The surface covered by this binder lay mostly across the helices of FliS, a flagellar secretion chaperone from Gammaproteobacteria, where a band of nonpolar side chains was bordered by polar residues and loops. The binder was a 72-residue miniprotein with three helices, the first and third facing the target. All structures and binding effects described here were model predictions, and experiments might show something different.

Target sequence: MNIQGAVQSYSKVANESGVMNATPYRIIQMLMAGALDRISAAKGLIKRGDIIGKGKQVSDAISIINGLRRSLDHKIGGEIAANLDALYDYMVRQLMHASVHNDIDILDEVGRLLNTIKNGWDNIPDPAAGKTGVASQSVGISA

Starting binder: MSEELRRYFEEMLPRNFAVFERRIEEAPSDEARRFYESGLAQFRAAGEAGDLGRALEVVVAHLGPLAHPGAR

Backbone model:
């Protein structure tokens, strides 16, 4: 299931439960934030010597980033989709290396890169903001 | 920054200059054209400043699949 299909399923469940009304824009924001949280947690777990816990956090981050890769629409995105896919692939390879070597500096590098991408994503005008209510939320976060 | 990531920023990211120009030329409205023109100006300024992170932010915000008004 690509991210677009997952977003549609998630939106249906969230609406039925009375939870946040999630658009593709907001779902991708939440995925990027989740991956960043996992990377941050992995750094702390390395410092505490919890290698098993660190492995889980890095594995979760990799899964999220691979999900972001599968969400790319190369027909619509063209060159930009290829650009992002290359960066996500780099991040996955770096995360695997960092996990094997407990390398916090590499985790920091991936975190900064992903945060740069998320900052760009956050600055996309939310096309649904004017259509879903009177208040516009330029940052569609999971809270 | 790793050598691979630096090569990415130096070789692949600048290709988006041509993408901006095409989007401006093919813009379906004045609103879309101004959006892409603003993005191109920010992209050029980031490149001139050597600010590769900012250049990537601008690309994502203006050329990403959900970025353009009127095309969604």

Round 1 combined L5W and F9L in the first helix, and was predicted to be very damaging. L5 had rested against FliS Y90 and L113, while F9 only grazed that same leucine. The variant could not be placed reliably on the target, so there were no new contacts to inspect, and the two changes could not be judged separately.

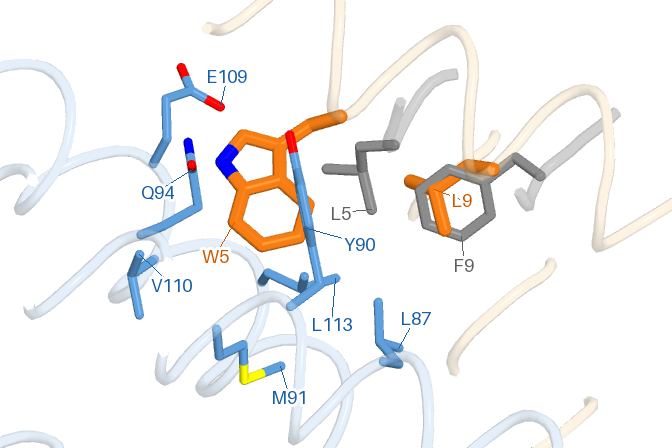
L5W and F9L near FliS L87, Y90 and L113, with old side chains in gray, new ones in orange and target residues in blue. The close-ups each come from a single predicted structure, whose polar contacts are dashed; the description keeps to bonds found in a majority of the models.

In round 2, E4V made the modelled interface deteriorate sharply. E4, early in the first helix, had leaned on FliS Y90 and formed a salt bridge with FliS R93. Valine has neither the charge nor the reach for that and is a poorer helix former, any of which might explain why no dependable pose emerged.

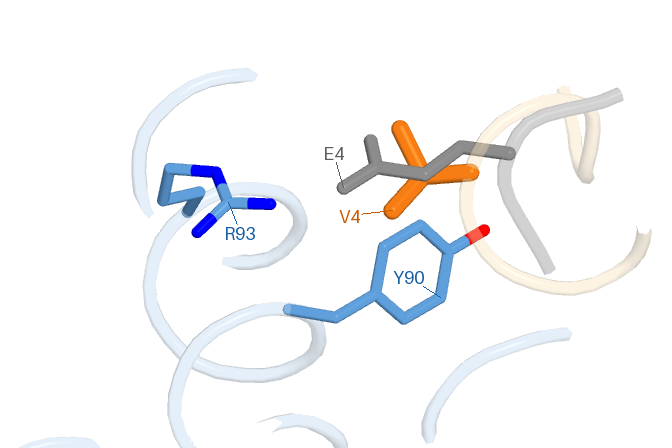
E4V beside FliS Y90 and R93.

Round 3 put E57I into the third helix, a change predicted to be very harmful. The glutamate had lain against target T116 and N119, hydrogen bonding to the latter. The variant had no trustworthy placement; a branched hydrocarbon may be a poor partner for this polar edge. The starting sequence remained the working design.

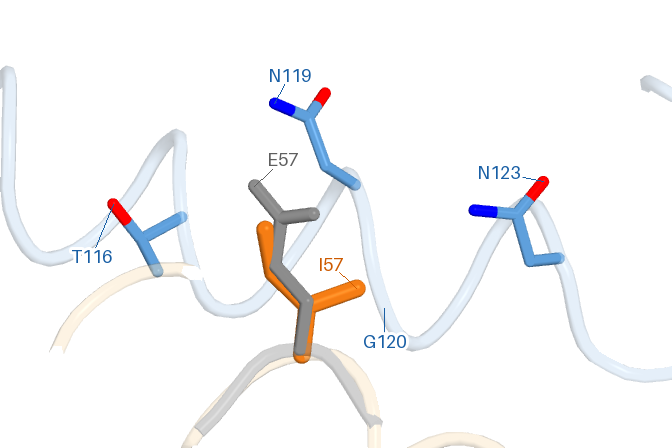
E57I, laid onto the earlier design's pose, with FliS T116, N119 and N123.

Round 4 tried F9L alone, which was predicted to be strongly advantageous and entered the working design. Where the phenylalanine had skimmed FliS L113, the leucine packed against FliS L87, and the binder shifted. M12 reached target N83, while Y8 traded its hydrogen bonds with that residue for one to the backbone of target A86 and settled against target Y90. Removing the rigid ring may have let the first helix seat better. The E4 salt bridge was lost, so it was dispensable in this pose. The result also pointed to L5W as the trouble in round 1.

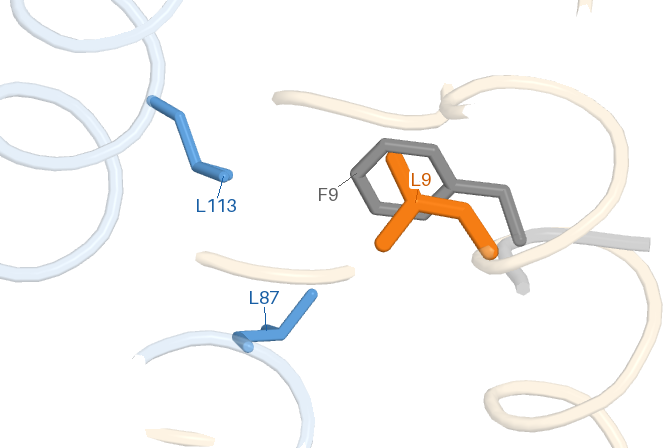
F9L with FliS L87 and L113.

S2H and R15H, paired in round 5, were predicted to be severely damaging. S2, in the N-terminal loop, had hydrogen bonded to FliS E109, and R15, on the first helix, had made a salt bridge with FliS E79. Histidine is bulkier than serine and, unlike arginine, mostly uncharged, so either change could have spoiled a contact with these acids. No reliable pose was available to show which.

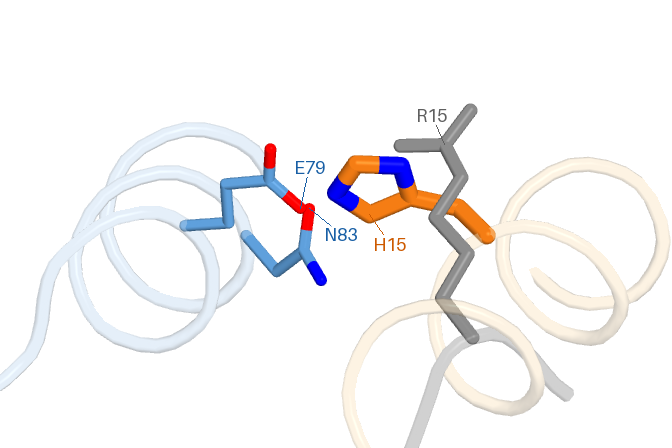
R15H near FliS E79 and N83.

With M1R in round 6, the modelled interface deteriorated greatly. The terminal methionine had made no lasting contact, whereas the arginine brushed target E109. The binder moved, S2 lost its hydrogen bond to that glutamate, and Y8 let go of target A86. The added charge may have disturbed a better arrangement, although such a faint contact hardly explained so large a loss.

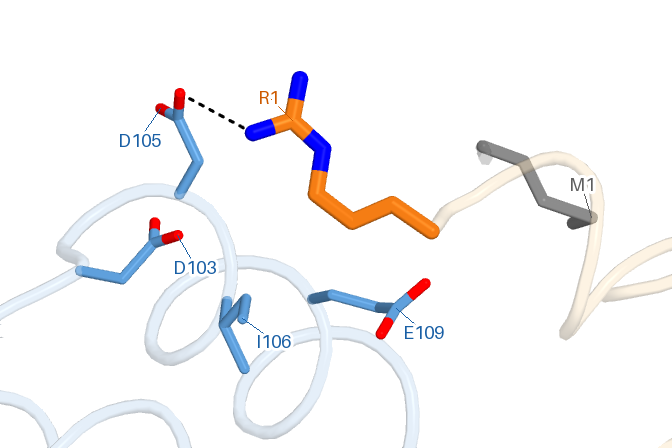
M1R near FliS D105, I106 and E109, with the old binder laid onto the new pose.

Round 7 brought G53E and H68Y; the modelled interface improved, and both were carried forward. H68, in the loop after the third helix, had had no steady partner. The tyrosine nestled among FliS I28, L68, S71, L72 and W121, hydrogen bonding to the backbone of FliS L68 and to FliS Y88. A ring tipped with a hydroxyl suits such a greasy pocket with polar groups in its wall. E53, on the third helix, only grazed target R112 and T116, so the tyrosine seemed the likelier contributor, though it was not tested alone. Elsewhere, the E4 salt bridge returned and P69 met target I76, while Y8 and F35 lost contacts.

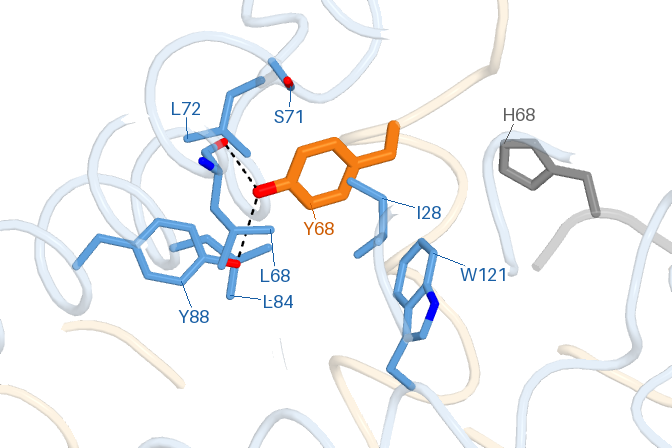
H68Y among FliS I28, L68, L72, Y88 and W121, with the old binder laid onto the new pose.

In round 8, N16F with Y68I was predicted to be harmful. The isoleucine still touched FliS I28 and W121 but gave up the rest of the pocket and the tyrosine's hydrogen bonds. On the first helix, F16 lay against FliS I80 and N83 in place of the asparagine's hydrogen bond to the latter. Both changes exchanged directional polar contacts for plain packing, and either could have carried the cost.

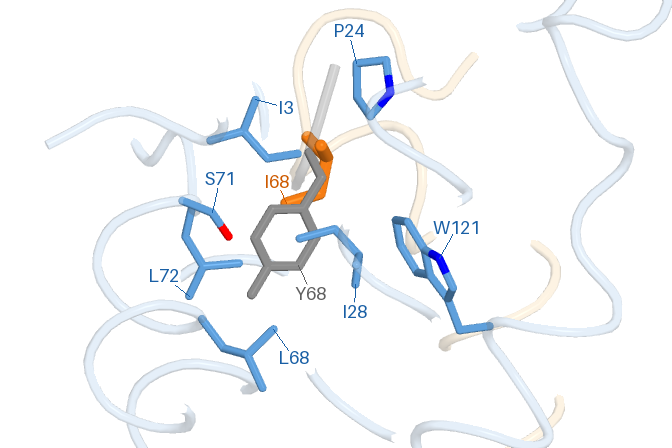
Y68I with FliS I28, L68, S71, L72 and W121.

Round 9 changed the end of the third helix with L66I and A67D, together predicted to be damaging. In the working design, L66 and A67 had made main-chain hydrogen bonds with target G77 and D73, respectively, and the alanine methyl had tucked against target I80 and A81. Afterwards I66 had no stable contact, D67 merely brushed target I76, and the pose shifted, loosening the binder's Y68. A carboxylate probably fitted badly where the methyl had been, though branching at position 66 might also have strained the backbone.

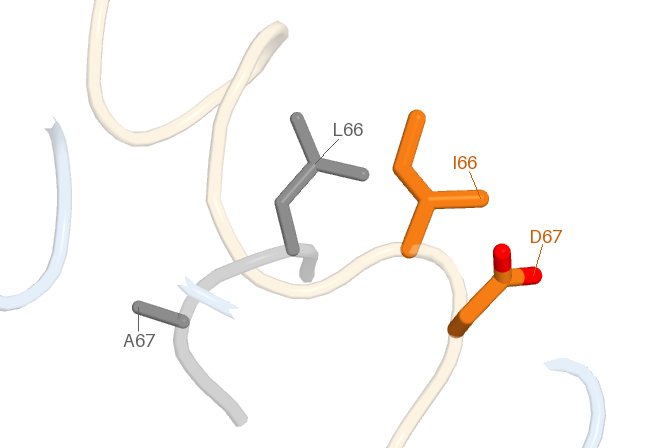
L66I and A67D, with the old binder laid onto the new pose and no target residue near enough to draw.

Q42W and V60W followed in round 10, and the modelled interface deteriorated markedly. Position 42, on the second helix, had no regular partner before or after. V60, on the third, had fitted against FliS I117, G120 and W121, where the glycine allows a close approach. The tryptophan instead met FliS I80, L84 and I117, and the binder shifted, costing S2, E4 and L5 contacts. Too much bulk at position 60 was the plausible reading, although Q42W could not be cleared.

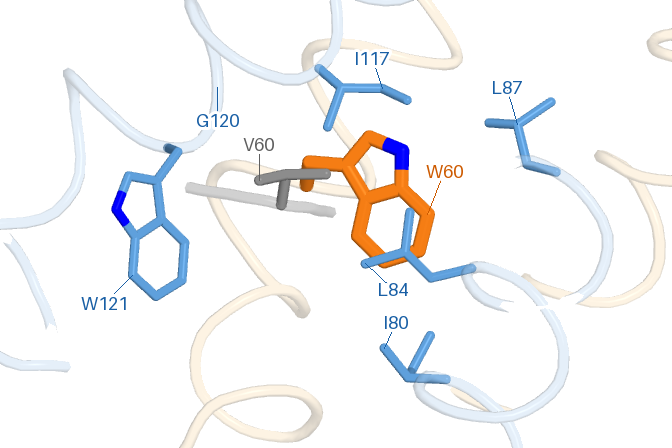
V60W among FliS I80, L84, I117, G120 and W121.

Round 11, G70L in the C-terminal loop, was predicted to be tolerated. The glycine had just reached target P24, and the leucine spread over target P24, Y25 and W121. The extra nonpolar contact brought no clear gain, perhaps because the loop gave up glycine's freedom in return, and the change was not kept.

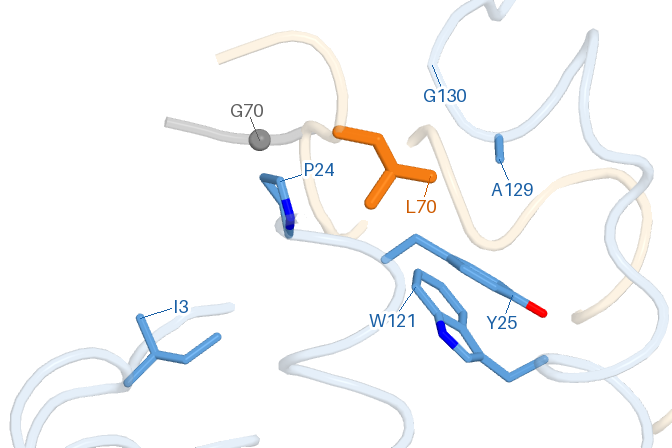
G70L beside FliS P24, Y25 and W121.

L9R, in round 12, left the modelled interface about as good as before and was not adopted. The arginine gave up the leucine's contact with FliS L87, but Y8 and M12 made new contacts around FliS N83 and A86, possibly compensating. This suggested that round 4 had owed more to removing phenylalanine than to any particular need for leucine.

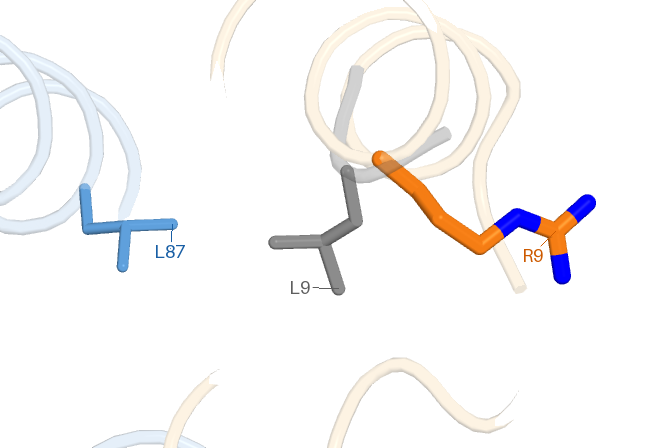
L9R next to FliS L87.

In round 13, S38T was predicted to be harmless. Neither serine nor threonine at this second-helix position engaged the target consistently, so the added methyl presumably had little to act on. The working design kept its serine.

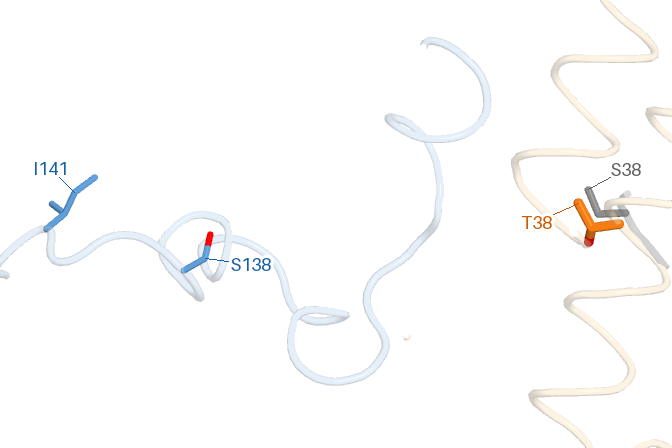
S38T with FliS S138 and I141.

Round 14 joined G64H to R72I and was predicted to be highly damaging. G64, on the third helix, had sat lightly against FliS I80 and W121. The histidine pressed on FliS L84 and W121, while N16 lost its hydrogen bond and L9 and L56 lost packing. A ring where there had been no side chain may have wedged the surfaces apart. The terminal isoleucine only skimmed target Y25 and I124, replacing an unengaged arginine, but its share remained unknown.

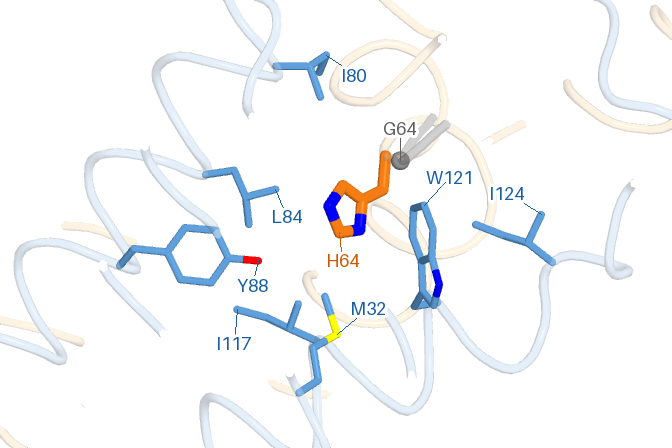
G64H among FliS I80, L84, Y88 and W121.

N16V and V60Y, in round 15, were predicted to do great harm. V16 could not keep the hydrogen bond to FliS N83 and scarcely reached FliS I80. Y60 extended to target M32 and L84 and hydrogen bonded to target Y88, but left target W121, while L9 and V59 lost their packing. As in round 10, a large aromatic at position 60 made contacts of its own as others fell away, which suggested crowding, though again a second change was present.

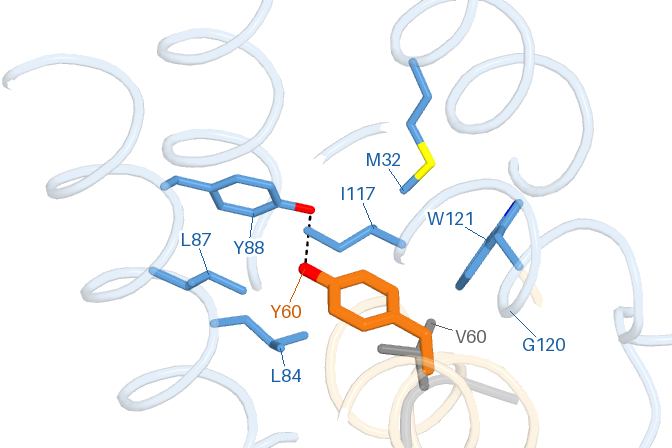
V60Y with FliS M32, L84, Y88, G120 and W121.

Round 16 made the change R72K, which was predicted to be neutral and was not retained. Neither residue held on to the target from the end of the chain, and the positive charge was preserved. F35 regained a contact with FliS P125 without evident benefit.

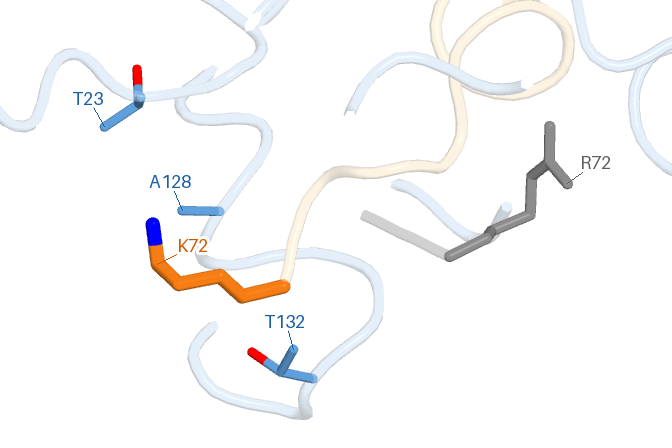
R72K near FliS T23, A128 and T132, with the old binder laid onto the new pose.

E53D and A71T, in round 17, were predicted to be tolerated, and the working design stayed as it was. The shorter acid still grazed target T116 but no longer target R112, and the threonine lost the alanine's faint touch on target P24. Such marginal contacts apparently counted for little.

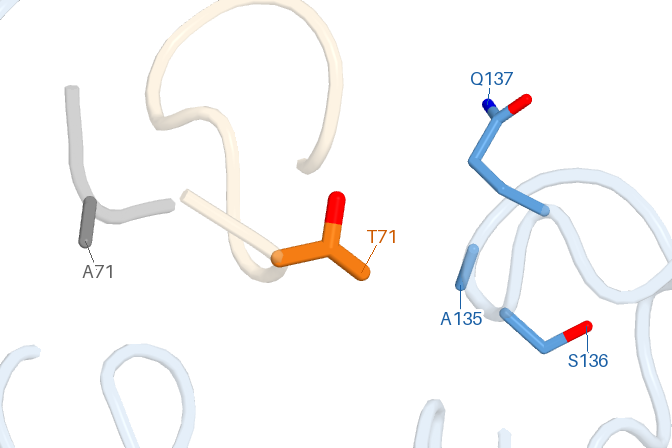
A71T near FliS A135, S136 and Q137, with the old binder laid onto the new pose.

In round 18, Y8M was predicted to be helpful and joined the working design. The tyrosine had by then been lying against FliS A86 and L87 with no hydrogen bond, and the methionine packed against FliS A86 and Y90. A flexible nonpolar chain may have followed this helical surface better than a stiff ring whose hydroxyl had no partner on the target.

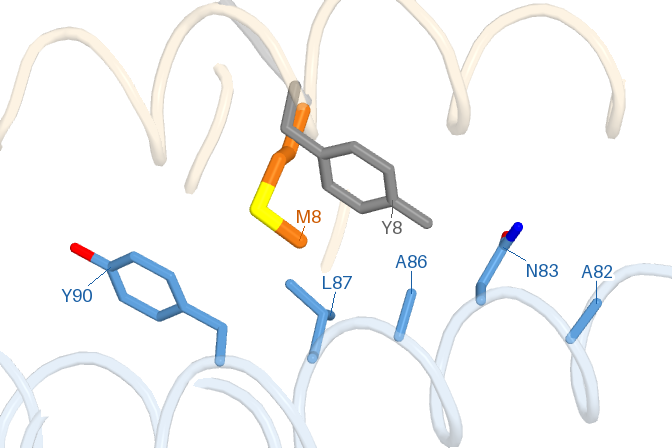
Y8M with FliS A86, L87 and Y90.

Round 19, F35Y on the second helix, made no appreciable difference to the modelled interface and was not taken up. The ring exchanged target V134 for target V139 and I141, all near the C-terminus of FliS. One nonpolar contact seemed to serve about as well as another there.

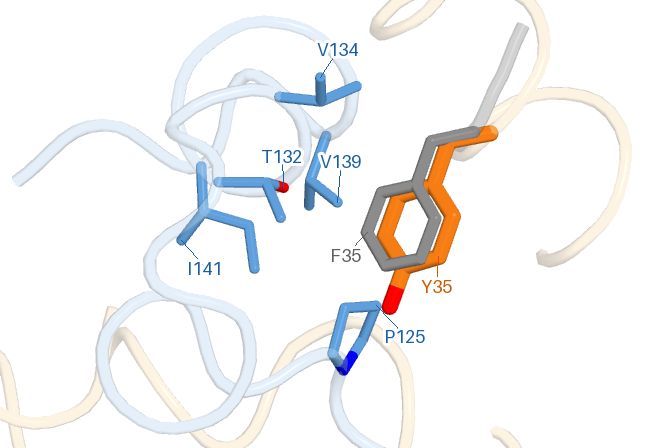
F35Y near FliS V134, V139 and I141.

The best design of the series was therefore that of round 18, carrying Y8M, F9L, G53E and H68Y. It was predicted to be far better than the start, and its interface was modelled with confidence.

Final binder: MSEELRRMLEEMLPRNFAVFERRIEEAPSDEARRFYESGLAQFRAAGEAGDLERALEVVVAHLGPLAYPGAR

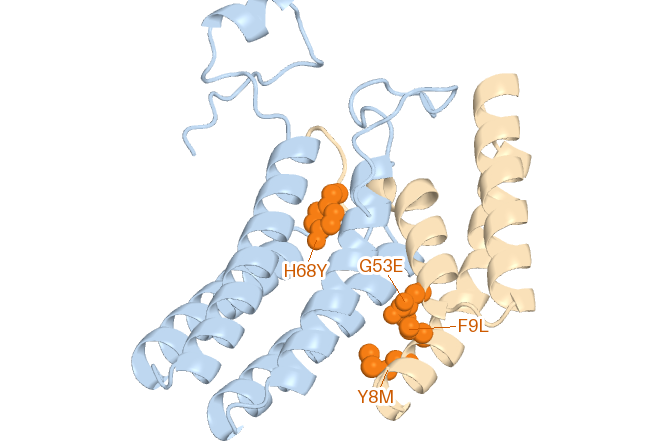
The whole final complex, with FliS in pale blue, the binder in pale orange and the side chains that differ from the start as orange spheres.

Along the first helix, the predictions favored medium-sized, nonaromatic side chains, with L5, M8, L9 and M12 covering the patch around FliS A86, L87, Y90 and L113. Position 9 also accepted arginine, but phenylalanine there and tryptophan at 5 were best avoided. Around that patch the favored designs kept polar partners: S2 for target E109, E4 for target R93, R15 for target E79 and N16 for target N83, with E57 on the third helix beside target N119. Every variant that replaced one of these fared worse, though only E4 and E57 were changed alone. Arginine at position 1 was also disfavored.

On the third helix, the predictions favored a close nonpolar fit through L56, V59, V60 and L63, with a compact valine opposite FliS G120 and W121, glycine at 64 and alanine at 67. Variants with rings at 60 or 64, or an acid at 67, all lost ground, each alongside a second change. Just beyond that helix, the best designs placed a tyrosine at 68, able both to fill the pocket by FliS I28 and W121 and to hydrogen bond within it. The substitutions tried at 35, 38, 70 and 71, and lysine at 72, offered no predicted gain even where they added contact.